A binding site that mixes greasy side chains, exposed backbone and charged groups poses several chemical problems at once: a binder must cover the nonpolar surface while leaving the polar groups with partners or with water. The target here, subunit IIA of a PTS sugar transporter from Streptococcus pneumoniae, offered such a site to an 81-residue helical minibinder. All structures and binding outcomes were computational predictions, and none was measured.

Target sequence: MQVSSYVQSSKINKFENNVFRQYFSKENFLICTESDKVNLLEKMVEGLSVGESNEFEQSLLYGIKQREELSSVVFSEKIAVPHPIQPFGTEGKVSVAICKDSLLWDNQSSHVQLVFLLSPSIYGNEGLATVTKKIVSLTENDELQNQLISCNNFEDFINIFEKIK

Starting binder sequence: MRRDRRARARRILRLRRRISRRAREARGNGALRRILRNFMAMLDLIGEFFIDNGDDADEMLDFLEERVRRADDRLDRLARR

This is the structural model for those sequences.
């Protein structure tokens, strides 16, 4: 008899805990040092472009601009959720930026400290529904927002984000 | 099913119109208007990315309708004052 039960339990727990987590990565998490929204978005999209076509960065940035022309992507006083008017990526991904000193986002003087850039997949986005519901729940909880804003690394961020119901 | 997709599209449109109306009625309450605008953003995401993912779209619409109902109750309480 192999000692497979321990390994099997570990694999099962990892799989179950990471269903929506596939959309997040340490490589697509940053503490914002930019003072300008456009510069921040360019940096976030650059990180998302790993493994994508040469045209991806330009297409995604333009898609985000087109989407914002329709309506605001500011979900709460502290949270923006930029996303493109249509999918461009081959994998669904989310880029996260924490702006400790807040960042002026739009002409209505919205200042944000959490930015969730959603890059949907052209193939399907089932896990992104969970991400979106967690973001809406987060907008209703000031304590959780402040805890996330206080994070200095991806591990702390994702451990808190996973617990949002 | 094509019929299920059309029903979801109609549900989205009805809810969008309701949220838009309530946001205009909340003109003197900036916090409530922002909440309603956030629900509009979520509706747009559902229509943009989830309309063909039946169970996920329905679950997100159910989630959002409950939040809209809470906002309606708040507006109705404010109107009685």
């Amino acid at each position: 008899m192999q000692v497979s039960s321990y390994v099997q339990s570990s694999k099962i727990n990892k799989f179950e805990n990471n269903v929506f987590r596939q959309y997040f990565s340490k490589e697509n998490f940053l503490i914002c040092t930019e003072s300008d929204k456009v510069n921040l978005l360019e940096k976030m999209v650059e990180g998302l472009s790993v493994g994508e076509s040469n045209e991806f960065e330009q297409s995604l940035l333009y898609g985000i601009k087109q989407r914002e022309e329709l309506s605001s992507v500011v979900f709460s006083e502290k949270i923006a959720v930029p996303h493109p008017i249509q999918p461009f990526g081959t994998e669904g991904k989310v880029s996260v930026a924490i702006c400790k000193d807040s960042l002026l986002w739009d002409n209505q003087s919205s200042h944000v400290q959490l930015v969730f850039l959603l890059s949907p997949s052209i193939y399907g986005n089932e896990g992104l529904a969970t991400v979106t519901k967690k973001i809406v729940s987060l907008t209703e909880n000031d304590e959780l927002q402040n805890q996330l804003i206080s994070c200095n690394n991806f591990e702390d961020f994702i451990n808190i984000f996973e617990k949002i119901k | 099913m094509r019929r299920d997709r059309r029903a979801r599209a109609r549900r989205i449109l009805r809810l969008r119109r309701r949220i838009s109306r309530r946001a205009r009625e909340a003109r003197g309450n900036g916090a409530l208007r922002r909440i309603l605008r956030n629900f509009m953003a979520m509706l747009d995401l559902i229509g943009e990315f989830f309309i063909d993912n039946g169970d996920d779209a329905d679950e997100m619409l159910d989630f959002l309708e409950e939040r809209v109902r809470r906002a309606d109750d708040r507006l109705d309480r404010l109107a009685r004052r």

The binder's second helix lay across target Phe75, His83 and Leu118, and its third helix met the target helix bearing Ala129, Thr132, Lys133 and Val136. This starting design was the first reference, and only a design that surpassed the reference replaced it.

Met60Phe, in the third helix, probably made no difference to predicted binding. The methionine had touched target Ala129 and Thr132, whereas the ring lay against Thr132, Lys133 and Val136. One nonpolar contact patch was apparently traded for an equivalent one, and Met60 stayed.

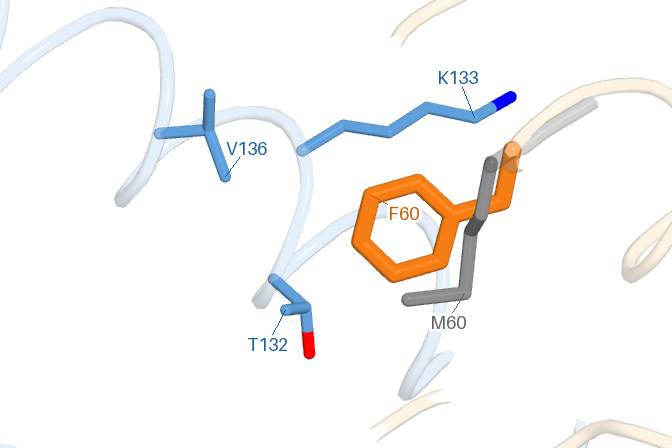
Met60Phe beside target Thr132, Lys133 and Val136, with the old binder laid onto the new pose, the old side chain gray, the new one orange and target residues blue. In every panel, a dashed line is a polar contact in that particular model; the discussion ignores those that don't recur across predictions.

Phe39Ile with Phe50Met was a predicted gain for binding. Position 39, in the second helix, made no steady target contact in either form. In the following loop, Met50 kept the phenylalanine's contacts with target Leu128 and Ala129 but left Asn125, which now formed hydrogen bonds with the binder's Asn53 and Phe49 backbone. Binder Glu48 lost its bonds to target Arg67 and His83. A flexible side chain may have let the loop settle, although neither substitution was tested alone. Both entered the reference.

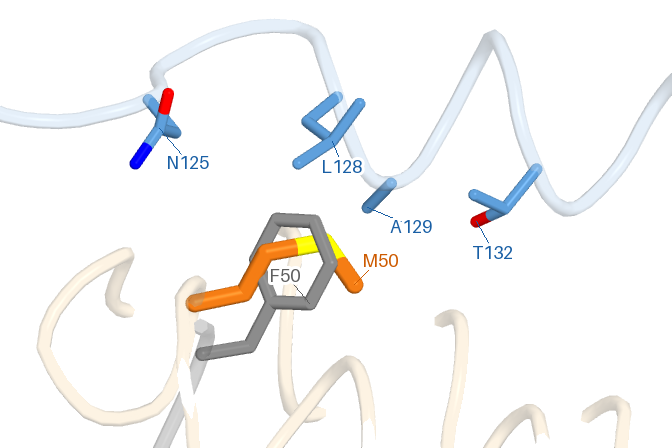
Phe50Met with target Asn125, Leu128, Ala129 and Thr132.

With Glu59Met in the third helix, binding was expected to persist unchanged. A salt bridge to target Lys133 gave way to glancing contact with Ala129 and Thr130. The bridge seemed to be worth little, as is common for ion pairs that compete with water. Glu59 was retained.

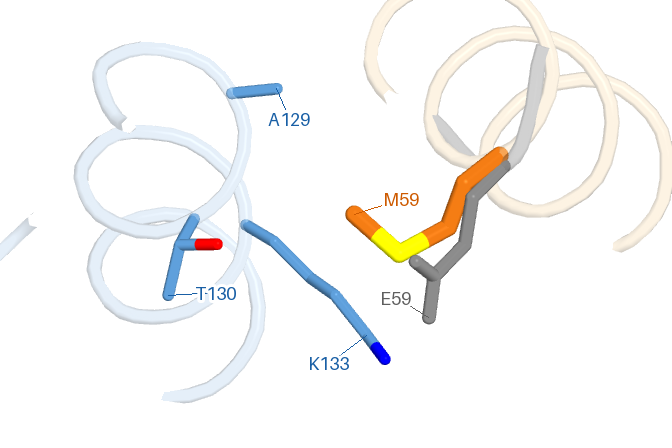
Glu59Met with target Ala129, Thr130 and Lys133.

The Arg34Gln design was modelled to bind as well as the reference. In the second helix, arginine had rested against target Ser76, while glutamine made a hydrogen bond to the backbone of Phe75. Either polar side chain appeared to suit this loop, and Arg34 remained.

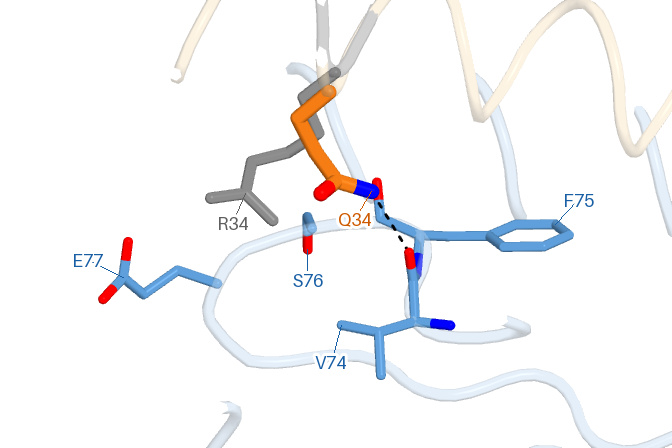
Arg34Gln along the target loop from Val74 to Glu77.

When the second helix carried Phe49His, predicted affinity held steady. Histidine preserved the contacts with target Gln86, Pro87 and Pro120 and added a hydrogen bond to the Pro84 backbone. That bond may only have repaid the cost of taking a more polar ring out of water. The reference kept Phe49.

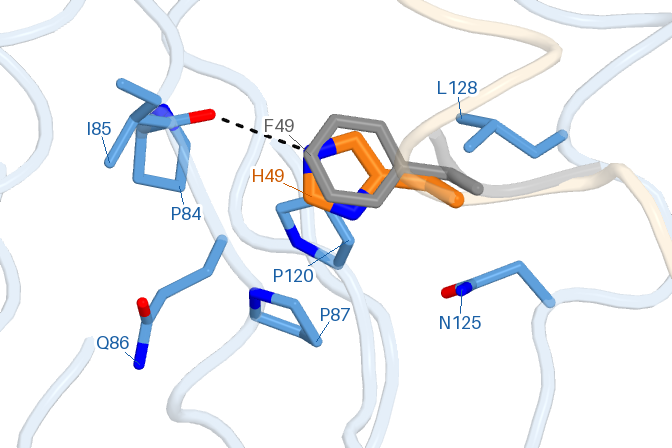
Phe49His among target Pro84, Gln86, Pro87, Pro120 and Asn125.

Met60Leu outperformed the reference in the predictions and was carried forward. Leucine added target Ala129 to the methionine's contacts with Thr132 and Lys133. Elsewhere, binder Leu45 gained contact with target Leu118, while binder Glu59 lost its salt bridge. A compact, branched side chain plausibly fitted this helical face more snugly than methionine or phenylalanine had.

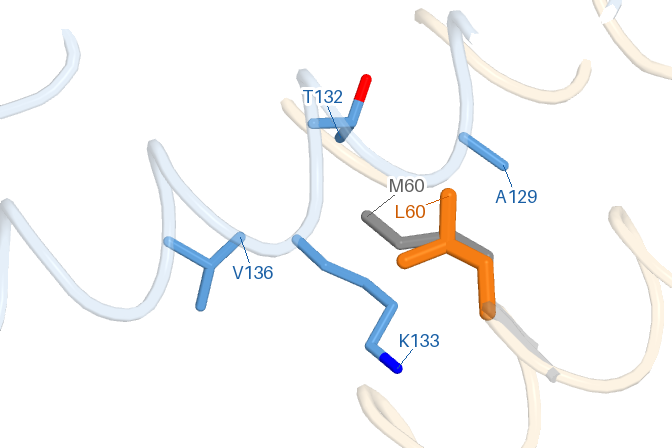
Met60Leu against target Ala129, Thr132, Lys133 and Val136.

Phe49His combined with Met50Val was predicted to impair binding. His49 again bonded to the target's Pro84 backbone, and Val50 still touched Leu128 and Ala129, but binder Leu45 lost target Leu118. Because histidine alone had been neutral in an earlier reference, suspicion fell on the shorter valine, though the pairing could also have mattered. Neither was kept.

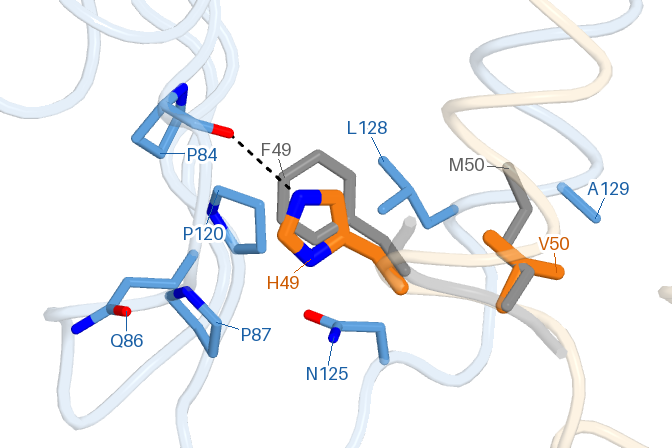
Phe49His and Met50Val with target Pro84, Pro87, Pro120, Leu128 and Ala129.

Leu60Trp was a large predicted loss and was discarded. Tryptophan touched the same target residues as leucine, Ala129, Thr132 and Lys133, and even added a hydrogen bond to Thr132. The contacts alone did not explain the drop, but the double ring may have been too bulky to sit comfortably between the helices.

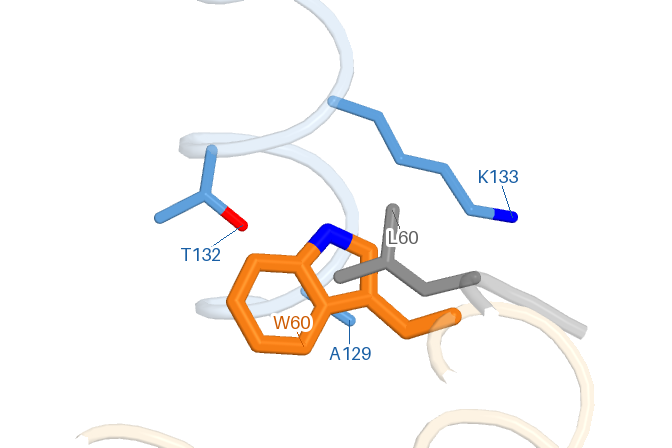
Leu60Trp against target Ala129, Thr132 and Lys133.

With Ala41Met and Leu60Tyr together, binding was expected to weaken. Met41, in the second helix, touched target Phe75 as alanine had. Tyr60 reproduced the tryptophan's contacts, including the bond to target Thr132, and binder Leu45 lost target Leu118. Extra bulk at either position could have been responsible, and the reference stood.

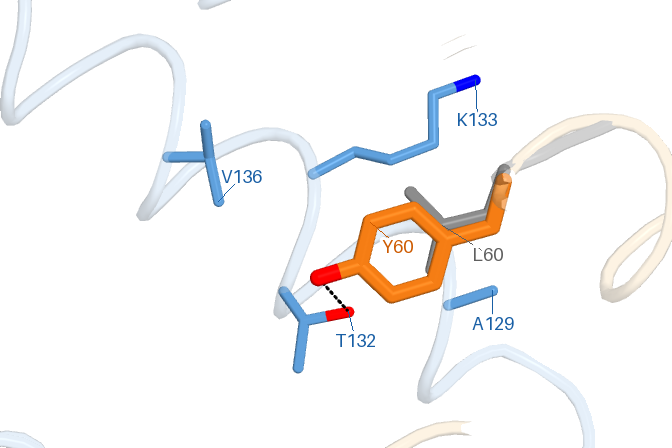
Leu60Tyr beside target Ala129, Thr132, Lys133 and Val136.

The design with Ala41Pro and Leu60Met was modelled as a far worse binder and was set aside. Pro41 still met target Phe75, but binder Asn38 no longer lay against that ring, and Met60 gave up target Ala129. Returning to methionine undid an earlier gain. Proline, which lacks the amide hydrogen needed within a helix, may have deepened the loss.

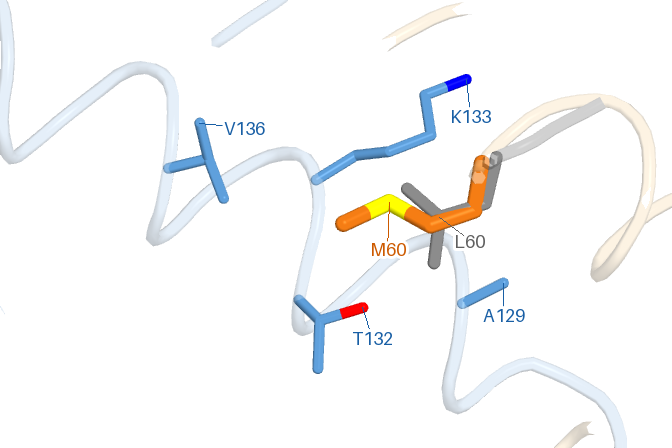
Leu60Met beside target Ala129, Thr132, Lys133 and Val136.

When the binder carried Ala41Trp and Phe63Asp, predicted affinity fell sharply. Trp41 reached target Val81 as well as Phe75, but binder Asn38 lost its hydrogen bond to the Phe75 backbone, and binder Met42 lost contact with that residue. In the third helix, Asp63 exchanged the phenylalanine's packing against target Lys133 and Val136 for a salt bridge to Lys133. Crowding at 41 and the loss of nonpolar cover at 63 were both plausible causes. Neither substitution was adopted.

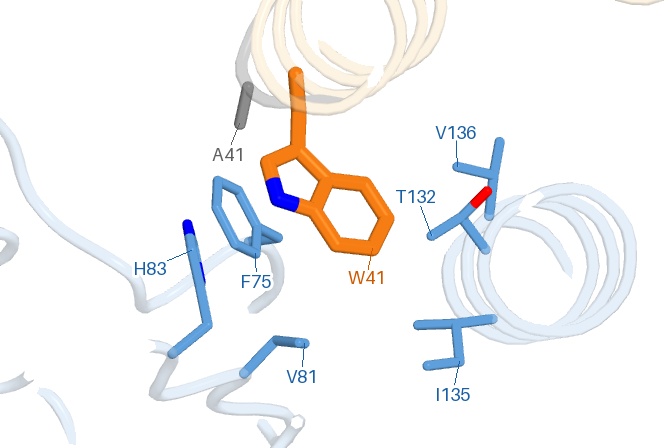
Ala41Trp with target Phe75, Val81, His83, Thr132, Ile135 and Val136.

Phe49Trp underperformed the reference in the predictions, so Phe49 stayed. The larger ring reached target His83, Leu118 and Leu128 and bonded to the Pro84 backbone, but contact with Gln86 and the backbone bond to Asn125 disappeared. Binder Leu45 also lost target Leu118. This pocket seemed to accommodate a single ring better than a double one.

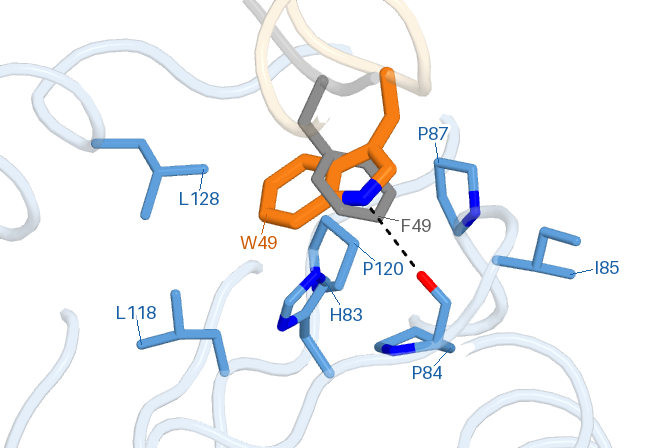
Phe49Trp among target His83, Pro84, Pro87, Leu118, Pro120 and Leu128.

Asn38His, in the second helix, was predicted to improve binding greatly, and it joined the reference. Asparagine had touched target Phe75 and bonded to its backbone. Histidine gave up that bond and lay along Val74, Phe75, Ser76 and Glu77. The pose shifted, bringing binder Arg37, Ala41 and Asp44 to target Gln108, Val73 and Ser71, respectively, while binder Phe49 lost several contacts. A flat, polar ring may have covered this loop more fully, with the new seating contributing to the gain.

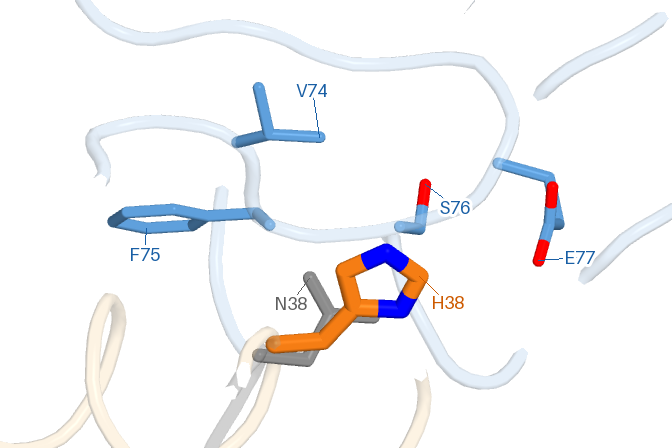
Asn38His along target Val74 to Glu77, with the old binder laid onto the new pose.

Ala41Lys was a large loss for computed binding and was dropped. Alanine had nestled against target Val73 and Phe75. Lysine kept Phe75 and bonded to the Val74 backbone, but the pose moved again, and binder His38 lost target Val74 and Glu77. A long, charged side chain seemed to disrupt the close approach that alanine allowed.

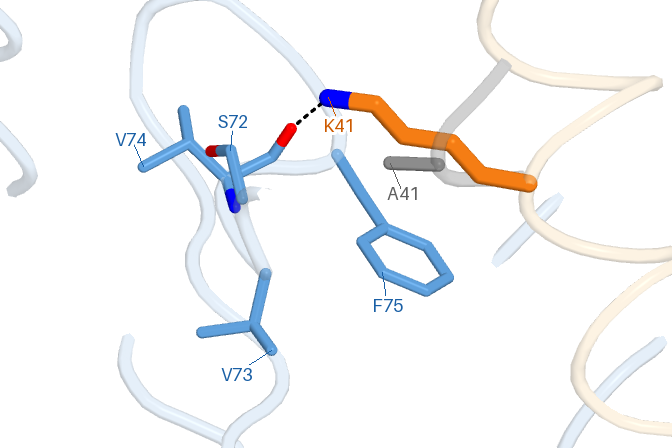
Ala41Lys along target Ser72, Val73, Val74 and Phe75.

With Ile46Val and Asn53Trp, binding was expected to stay about the same. Position 46, in the second helix, only grazed target Thr132 in either form. In the loop, Trp53 lay against target Glu126 and Ala129, where asparagine had merely brushed Ala129. Added contact at this edge apparently offered little, unless the two effects cancelled. The reference was unchanged.

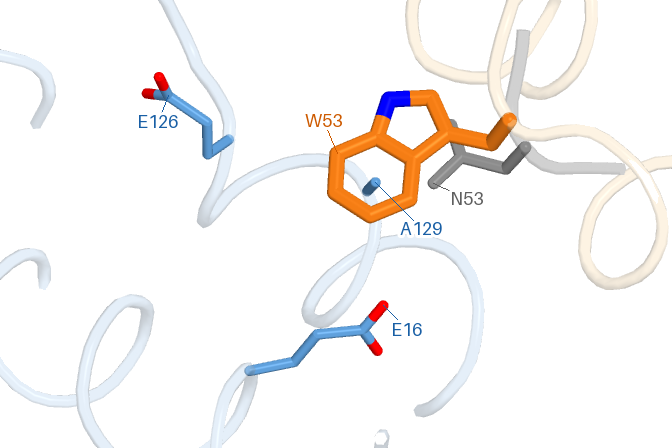
Asn53Trp near target Glu16, Glu126 and Ala129.

The Phe63Met design was predicted to bind better than the reference and replaced it. Methionine kept the contact with target Val136 but not that with Glu140, while binder Asp56 and Glu59 came to rest against target Ala129 and Lys133, respectively. A slimmer nonpolar side chain may have let the third helix settle while still covering the valine.

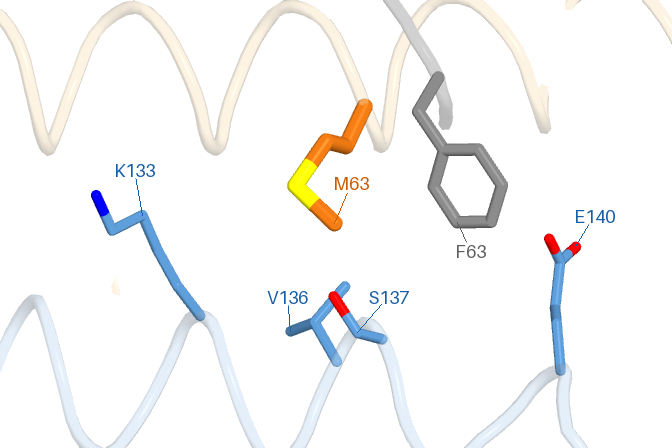
Phe63Met beside target Lys133, Val136, Ser137 and Glu140.

That design was the best overall. It carried Asn38His, Phe39Ile, Phe50Met, Met60Leu and Phe63Met, had a confidently modelled interface, and was predicted to bind far better than the starting design.

Final binder sequence: MRRDRRARARRILRLRRRISRRAREARGNGALRRILRHIMAMLDLIGEFMIDNGDDADELLDMLEERVRRADDRLDRLARR

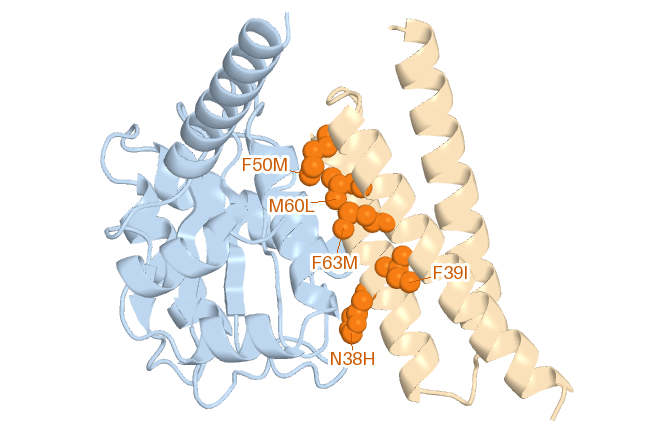
The final complex, with the target pale blue, the binder pale orange and side chains that differ from the start shown as orange spheres.

For this target, the predictions favored close fit over added bulk. Along the target loop from Val73 to Glu77, they preferred histidine at binder position 38 and alanine at 41. Binder Met42 and Leu45, never varied, covered target Phe75, and a single ring at 49 suited the pocket by Pro120. Against the target helix from Leu128 to Val136, they favored moderately sized nonpolar side chains: leucine at 60, methionine at 63 and, less certainly, methionine at 50. Charged binder residues paired with target Arg67, Glu77, Lys133 and Glu140, although the side chains at 34 and 59 appeared replaceable.

The predictions argued against tryptophan at 49 or 60 and lysine at 41. From combined substitutions only, they also cautioned against proline or bulky residues at 41, valine at 50, tyrosine at 60 and aspartate at 63. An extra hydrogen bond or salt bridge did not reliably improve predicted binding, and was best judged by what happened to the packing around it.